The target is endoribonuclease YbeY from an Actinomycetes bacterium, a member of an enzyme family involved in ribosomal RNA maturation. Its site spans helices, strands and loops, and combines exposed hydrophobic side chains with histidines and many acidic residues.

Target sequence: MTVELVNRSGALIPENEIVSLIDFGIGYMELNPECEISMSFVDVQEMEELHIKWMQEDGPTDVLSFPMDMPEKKGDVVTLGDIVISPAVAAKQALDAGHSTEHEMYILVTHGLLHILGYDHADKDEEKIMFALQEKIVEEWKNK

Starting minibinder, 63 residues: MSAREQLRAILDLARSKGVPAIALSPDVILIRVREGGRYRFIRIRVEGDRLRVRISRRPVRER

The two are predicted to dock like this:
């Protein structure tokens, strides 16, 4: 199993779909399907604590990504890293955006995966590339 | 002492020393470490009856 998922948020999340999406994203990015990644879903209080401890910023955030290893050769099996998500923050963002909480979580999970893989949105060119990939992965996963 | 009990002891020790540390699951913890003027993290994972320890090469990311 390439995806470990732990939900301690107290919220109902689409676990099977999220695992399926990450497995799809790993394949889409041409990584070995045995590469490992972990997902943790946490409540608002825990996310606030993480955000302060690791980013020195107050308040909760939607996603934190902890990149570990990158494959050095095609076919390498590595631990890619860890993604931590707040479903409560996702729900608020989904409401503001006018779409479902589930859709917002698909976006955030994929966003976290791309950060793990070294994508960023520090400038407009990087942002365009990363967000285009993010949208494409989710769209193609939904149409598979 | 089982690998999980060892993992918990490491987490508790880091916290007692004021070292930022989190449990991602019963089997995985992260510990923030300082290297020069920069922060990295150590990932410790239960693998069977042993612990696997890795140190990050890249920083934590948000949003």

In the starting complex, binder residues I22, L30, F41 and V60 gather around target W54 and F66. Several binder arginines pair with target carboxylates, and the binder's C-terminal tail forms backbone hydrogen bonds with target V63 and S65. All structures and effects on binding described here are computed predictions, not measurements. Each trial modifies the template, meaning the best design so far.

## Trial 1: L24E/V60T

The double change L24E/V60T is predicted to destabilize the complex. In the template, binder L24 lies against target D82, and binder V60 against target W54, M55 and F66. The variant cannot be placed reliably. Charge repulsion at position 24 and a hydroxyl in the hydrophobic surroundings of position 60 are both plausible causes.

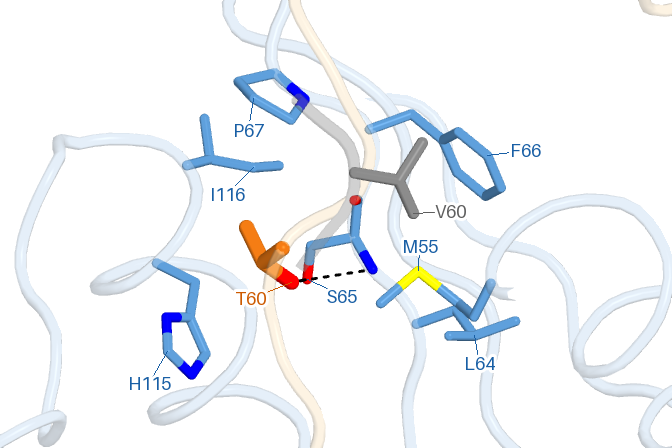
V60T near target M55, L64 and F66, with the old side chain in gray, the new one in orange and target residues in blue. In every panel, a dashed line is a polar contact in that particular model; the discussion ignores those that don't recur across predictions.

## Trial 2: R43F

With R43F, predicted binding is weaker. Binder R43 rests against target M68 and forms a salt bridge with target D82. No dependable pose emerges for the variant, but phenylalanine offers only nonpolar contact, so the missing charge is a likely cause.

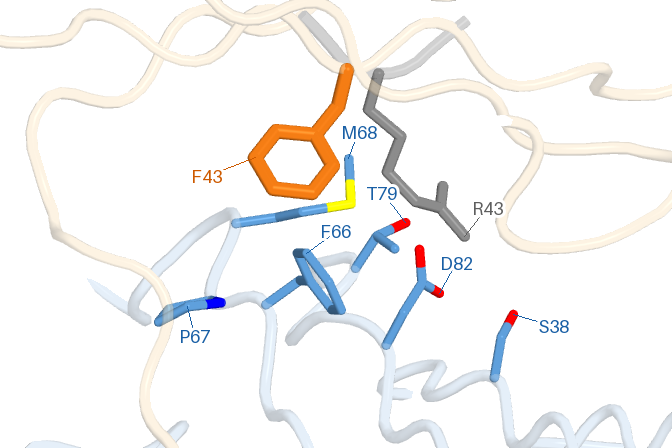
R43F beside target M68 and D82.

## Trial 3: R54V/R58N/V60I

The combination R54V/R58N/V60I is expected to hurt. Binder R54 pairs with target D69, while binder R58 lies along target P67 and M70 and hydrogen-bonds to the backbone of target I116. Shorter, neutral side chains probably forfeit these interactions, and isoleucine may crowd position 60. The variant's placement is uncertain, and the three effects cannot be separated.

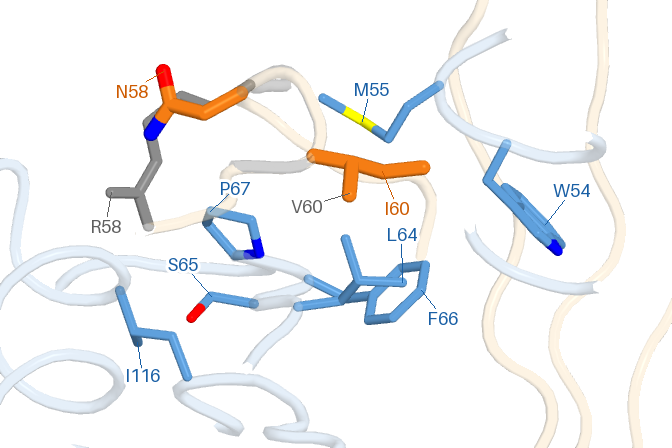
V60I and R58N among target W54, F66, P67 and I116.

## Trial 4: F41Y/R57P

F41Y/R57P leaves predicted binding about the same, and the template is kept. Binder Y41 retains the ring's contacts with target W54, F66, P67 and M68 and adds a hydrogen bond to the P67 backbone. Binder P57 touches target M68, but the arginine's salt bridge to target E72 is gone. These gains and losses may cancel, or may each be small.

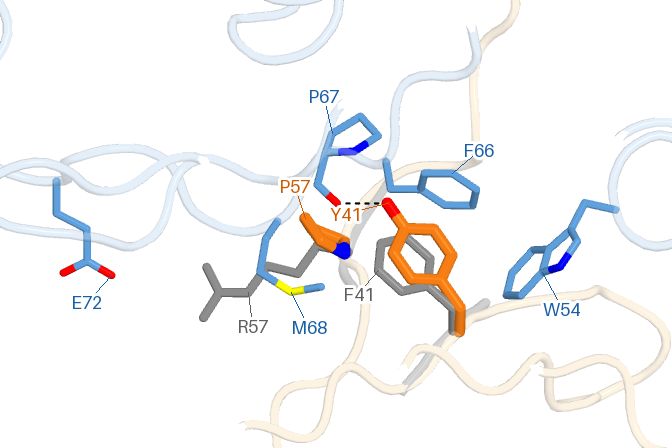
F41Y and R57P with target W54, P67, M68 and E72.

## Trial 5: S25E/V28A/R58Y

Predicted binding weakens with S25E/V28A/R58Y. Binder S25 only grazes target E4 and V6, and binder V28 has no persistent partner, which directs suspicion toward the loss of the well-engaged binder R58. However, the new glutamate could also repel target E4, and no trustworthy pose is available to decide between them.

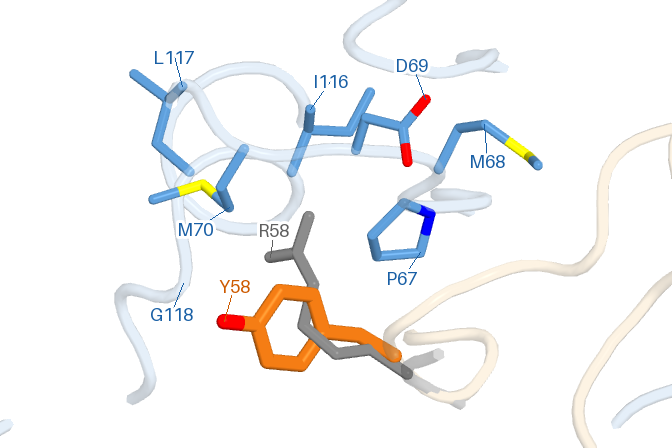
R58Y near target P67, M70 and I116.

## Trial 6: R43I

R43I is predicted to destabilize the complex. Its binding geometry is unresolved, but isoleucine cannot replace the salt bridge to target D82. An aromatic and an aliphatic replacement have now both fallen short, suggesting that hydrophobic contact with target M68 is not enough here.

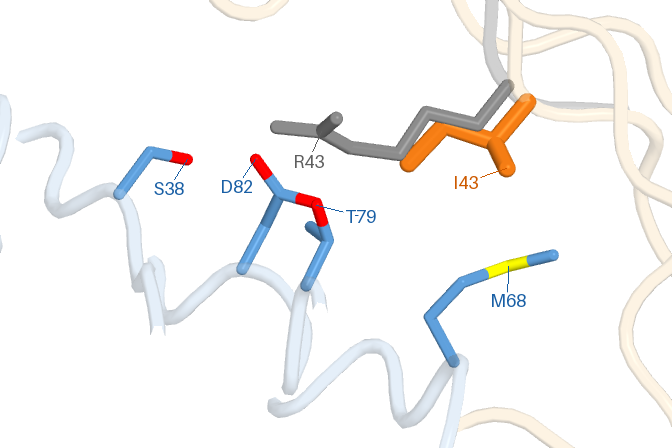
R43I with target S38, M68, T79 and D82.

## Trial 7: L30V

L30V is expected neither to help nor to hurt, and it is not adopted. Binder L30 sits against target W54 and F66. Valine is shorter but still hydrophobic, which may suffice, although the variant's pose is too uncertain to show whether those contacts survive.

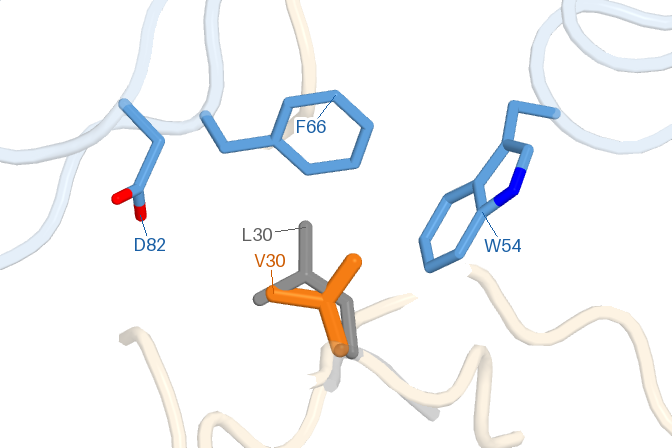
L30V beside target W54, F66 and D82.

## Trial 8: L24I/E62A

L24I/E62A is predicted to stabilize the complex and becomes the template. Binder I24 preserves the contact with target D82 and the backbone hydrogen bond to target R8, adding another to target S40. Binder A62 still touches target M55 and gives up a hydrogen bond to target H51, but no longer places a negative charge near target E57. Either the added bond or the relieved repulsion could account for the gain. Elsewhere, binder R63 acquires a salt bridge with target D62, while binder R57 loses its own with target E72.

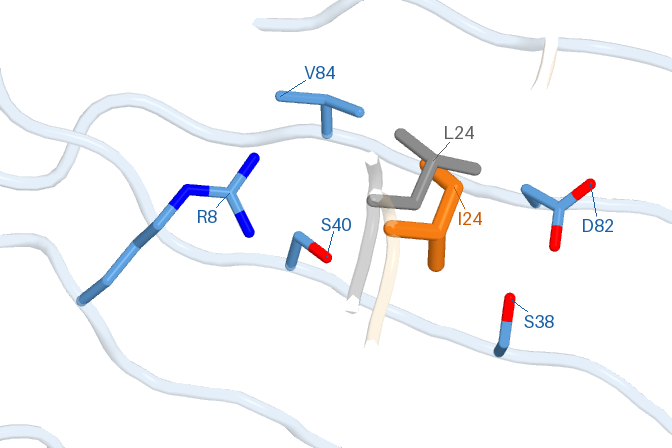
L24I near target R8, S40 and D82.

## Trial 9: R43E/R63K

Predicted binding is far weaker with R43E/R63K, and no reliable complex is obtained. Glutamate at binder position 43 would turn attraction to target D82 into repulsion. In the template, binder R63 pairs with target D62 and hydrogen-bonds to target Q93, while making backbone hydrogen bonds with target V63, H111, H115 and H121. Lysine keeps the charge but may not support this arrangement, so both changes could contribute.

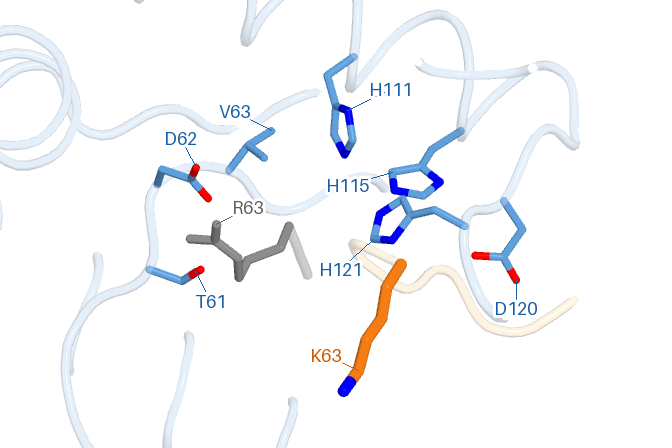
R63K, laid onto the earlier design's pose, near target D62, H111, H115 and H121.

## Trial 10: R58N/V60A/R63L

R58N/V60A/R63L is expected to hurt binding. Binder N58 loses the arginine's contacts with target P67, M70 and I116, and binder A60 no longer reaches target W54, M55 or F66. Binder L63 leans on target H115 without the former salt bridge or hydrogen bonds. The tail thus loosens at every changed position, and new contacts elsewhere apparently fail to compensate.

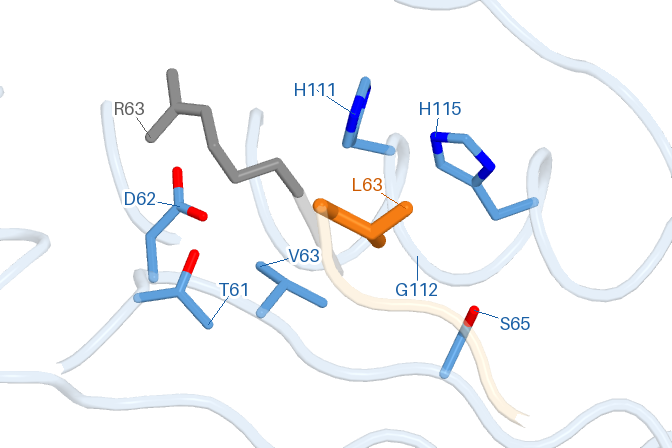
R63L with target D62, V63, H111 and H115.

## Trial 11: Y39L/R63S

The pair Y39L/R63S is predicted to destabilize the complex severely. Binder Y39 contacts target W54, M55 and Q56, with a hydrogen bond to Q56 that a leucine side chain cannot make. Serine at binder position 63 lacks the charge and reach to pair with target D62. Either loss could matter, and the variant has no credible pose to inspect.

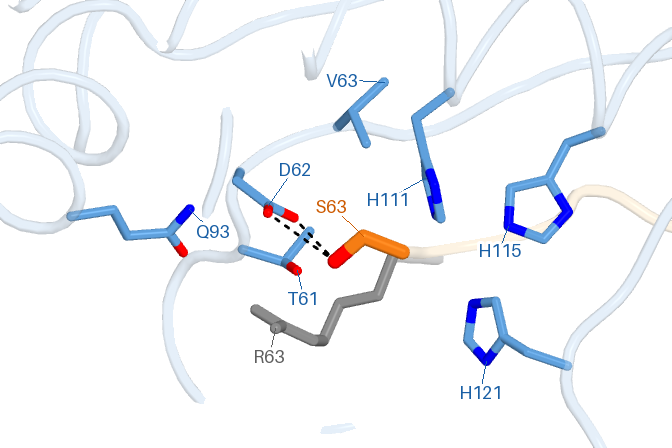
R63S near target D62, Q93, H111 and H115.

## Trial 12: A21G/L30E/F41Y

With A21G/L30E/F41Y, predicted binding is much weaker. The binder's position is poorly defined, but L30E is the likeliest cause, since it would put a carboxylate against target W54 and F66 and close to target D82. F41Y is tolerated in trial 4, and binder A21 makes little contact, although glycine could loosen its strand.

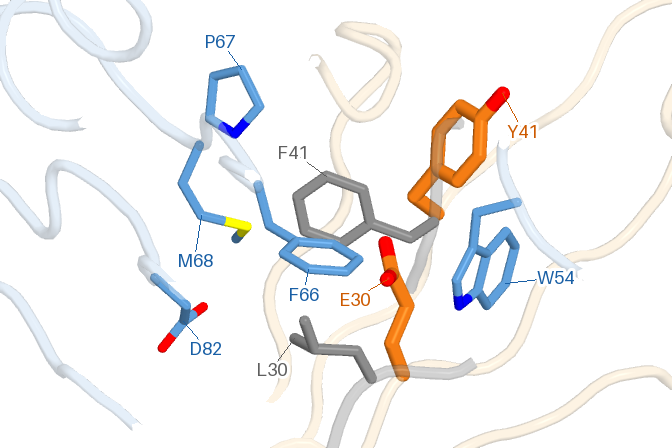
L30E and F41Y among target W54, F66 and D82.

## Trial 13: P59D

P59D is expected to help greatly and is carried forward. Local contacts do not explain this, because both proline and aspartate merely brush target S65 and P67. Removing proline's backbone constraint may let the tail settle differently: binder V60 now reaches target L64, and binder R57 regains target E72. Farther away, binder R32 shifts its hydrogen bond from the backbone of target K53 to that of W54, and binder Y39 releases target Q56.

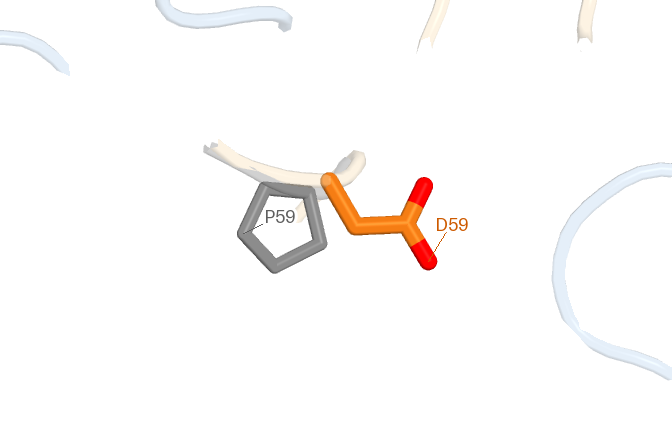
P59D, with no target residue close enough to be drawn.

## Trial 14: P20A/V28I/R61K

Predicted binding is stronger with P20A/V28I/R61K, which becomes the template. Binder A20 still contacts target K53 and W54, and binder I28 only skims target E4, S38 and D82. Binder K61 keeps the backbone bond to target S65, the contact with H115 and the salt bridge with D120. Such similar contacts offer no clear explanation, and no single change can be credited.

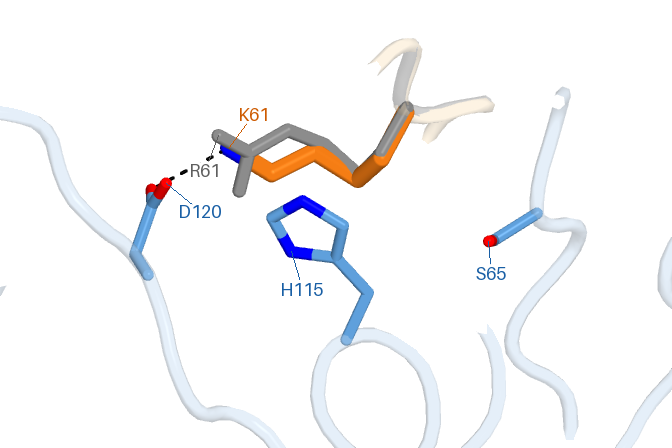
R61K beside target S65, H115 and D120.

## Trial 15: A21V/R32Q/F41Y

A21V/R32Q/F41Y is predicted to destabilize the complex. Binder V21 remains at the edge of the interface. Binder Q32 still touches target W54 but loses the hydrogen bond to its backbone, while binder Y41 exchanges contact with target M68 for a hydrogen bond to the backbone of target P67. Binder R57 and V60 also lose their contacts with target E72 and L64, respectively.

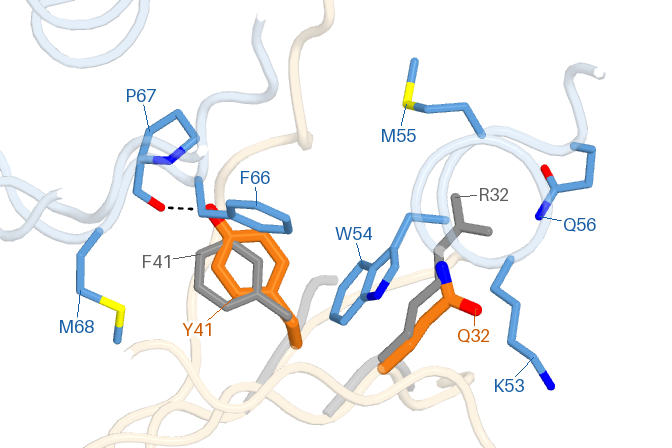
F41Y and R32Q with target W54, F66, P67 and M68.

## Trial 16: A21V

A21V alone leaves predicted binding essentially unchanged, so the template stands. Like alanine, valine makes only glancing contact with target L50 and W54. The links from binder R57 and V60 to target E72 and L64 disappear here too, without evident cost. The decline in trial 15 therefore more probably reflects the local effects of R32Q, F41Y or both.

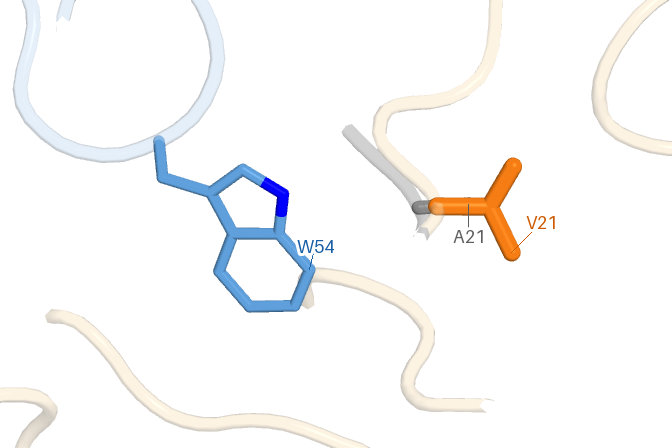
A21V next to target W54.

## The resulting design

The best design is the template from trial 14. It carries P20A/L24I/V28I/P59D/R61K/E62A, has a confidently modelled interface, and is predicted to bind far more strongly than the starting design.

Final sequence: MSAREQLRAILDLARSKGVAAIAISPDIILIRVREGGRYRFIRIRVEGDRLRVRISRRDVKAR

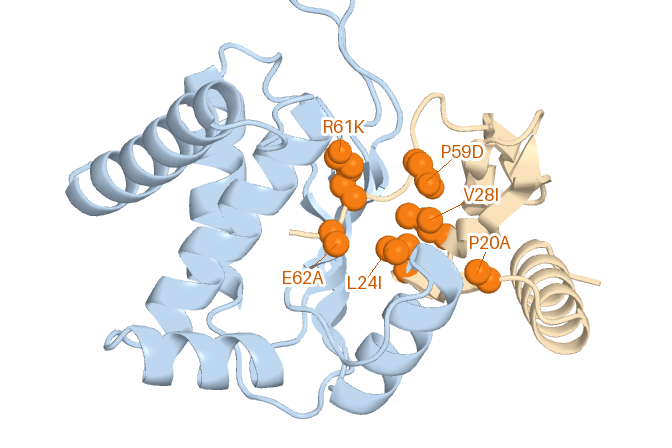
The whole final complex, with the target in pale blue, the binder in pale orange and side chains that differ from the start as orange spheres.

The predictions favor a binder that covers target W54 and F66 with hydrophobic side chains, here binder L30, F41 and V60, and surrounds them with positive charges. Binder R43 pairs with target D82, binder K61 with target D120, and binder R63 with target D62 and E104. Binder R32 and R58 reach the target backbone, while backbone hydrogen bonds hold binder positions 23, 24, 61 and 63. Aspartate in place of proline at binder position 59 is the clearest single gain, and isoleucine at 24 with alanine at 62 is favored as a pair.

The predictions disfavor hydrophobic replacements for binder R43. On the less direct evidence of combined changes, they also argue against acidic residues at binder positions 24, 30 and 43, which all face target D82, against small or polar residues at 60, and against giving up arginine at 58 or 63.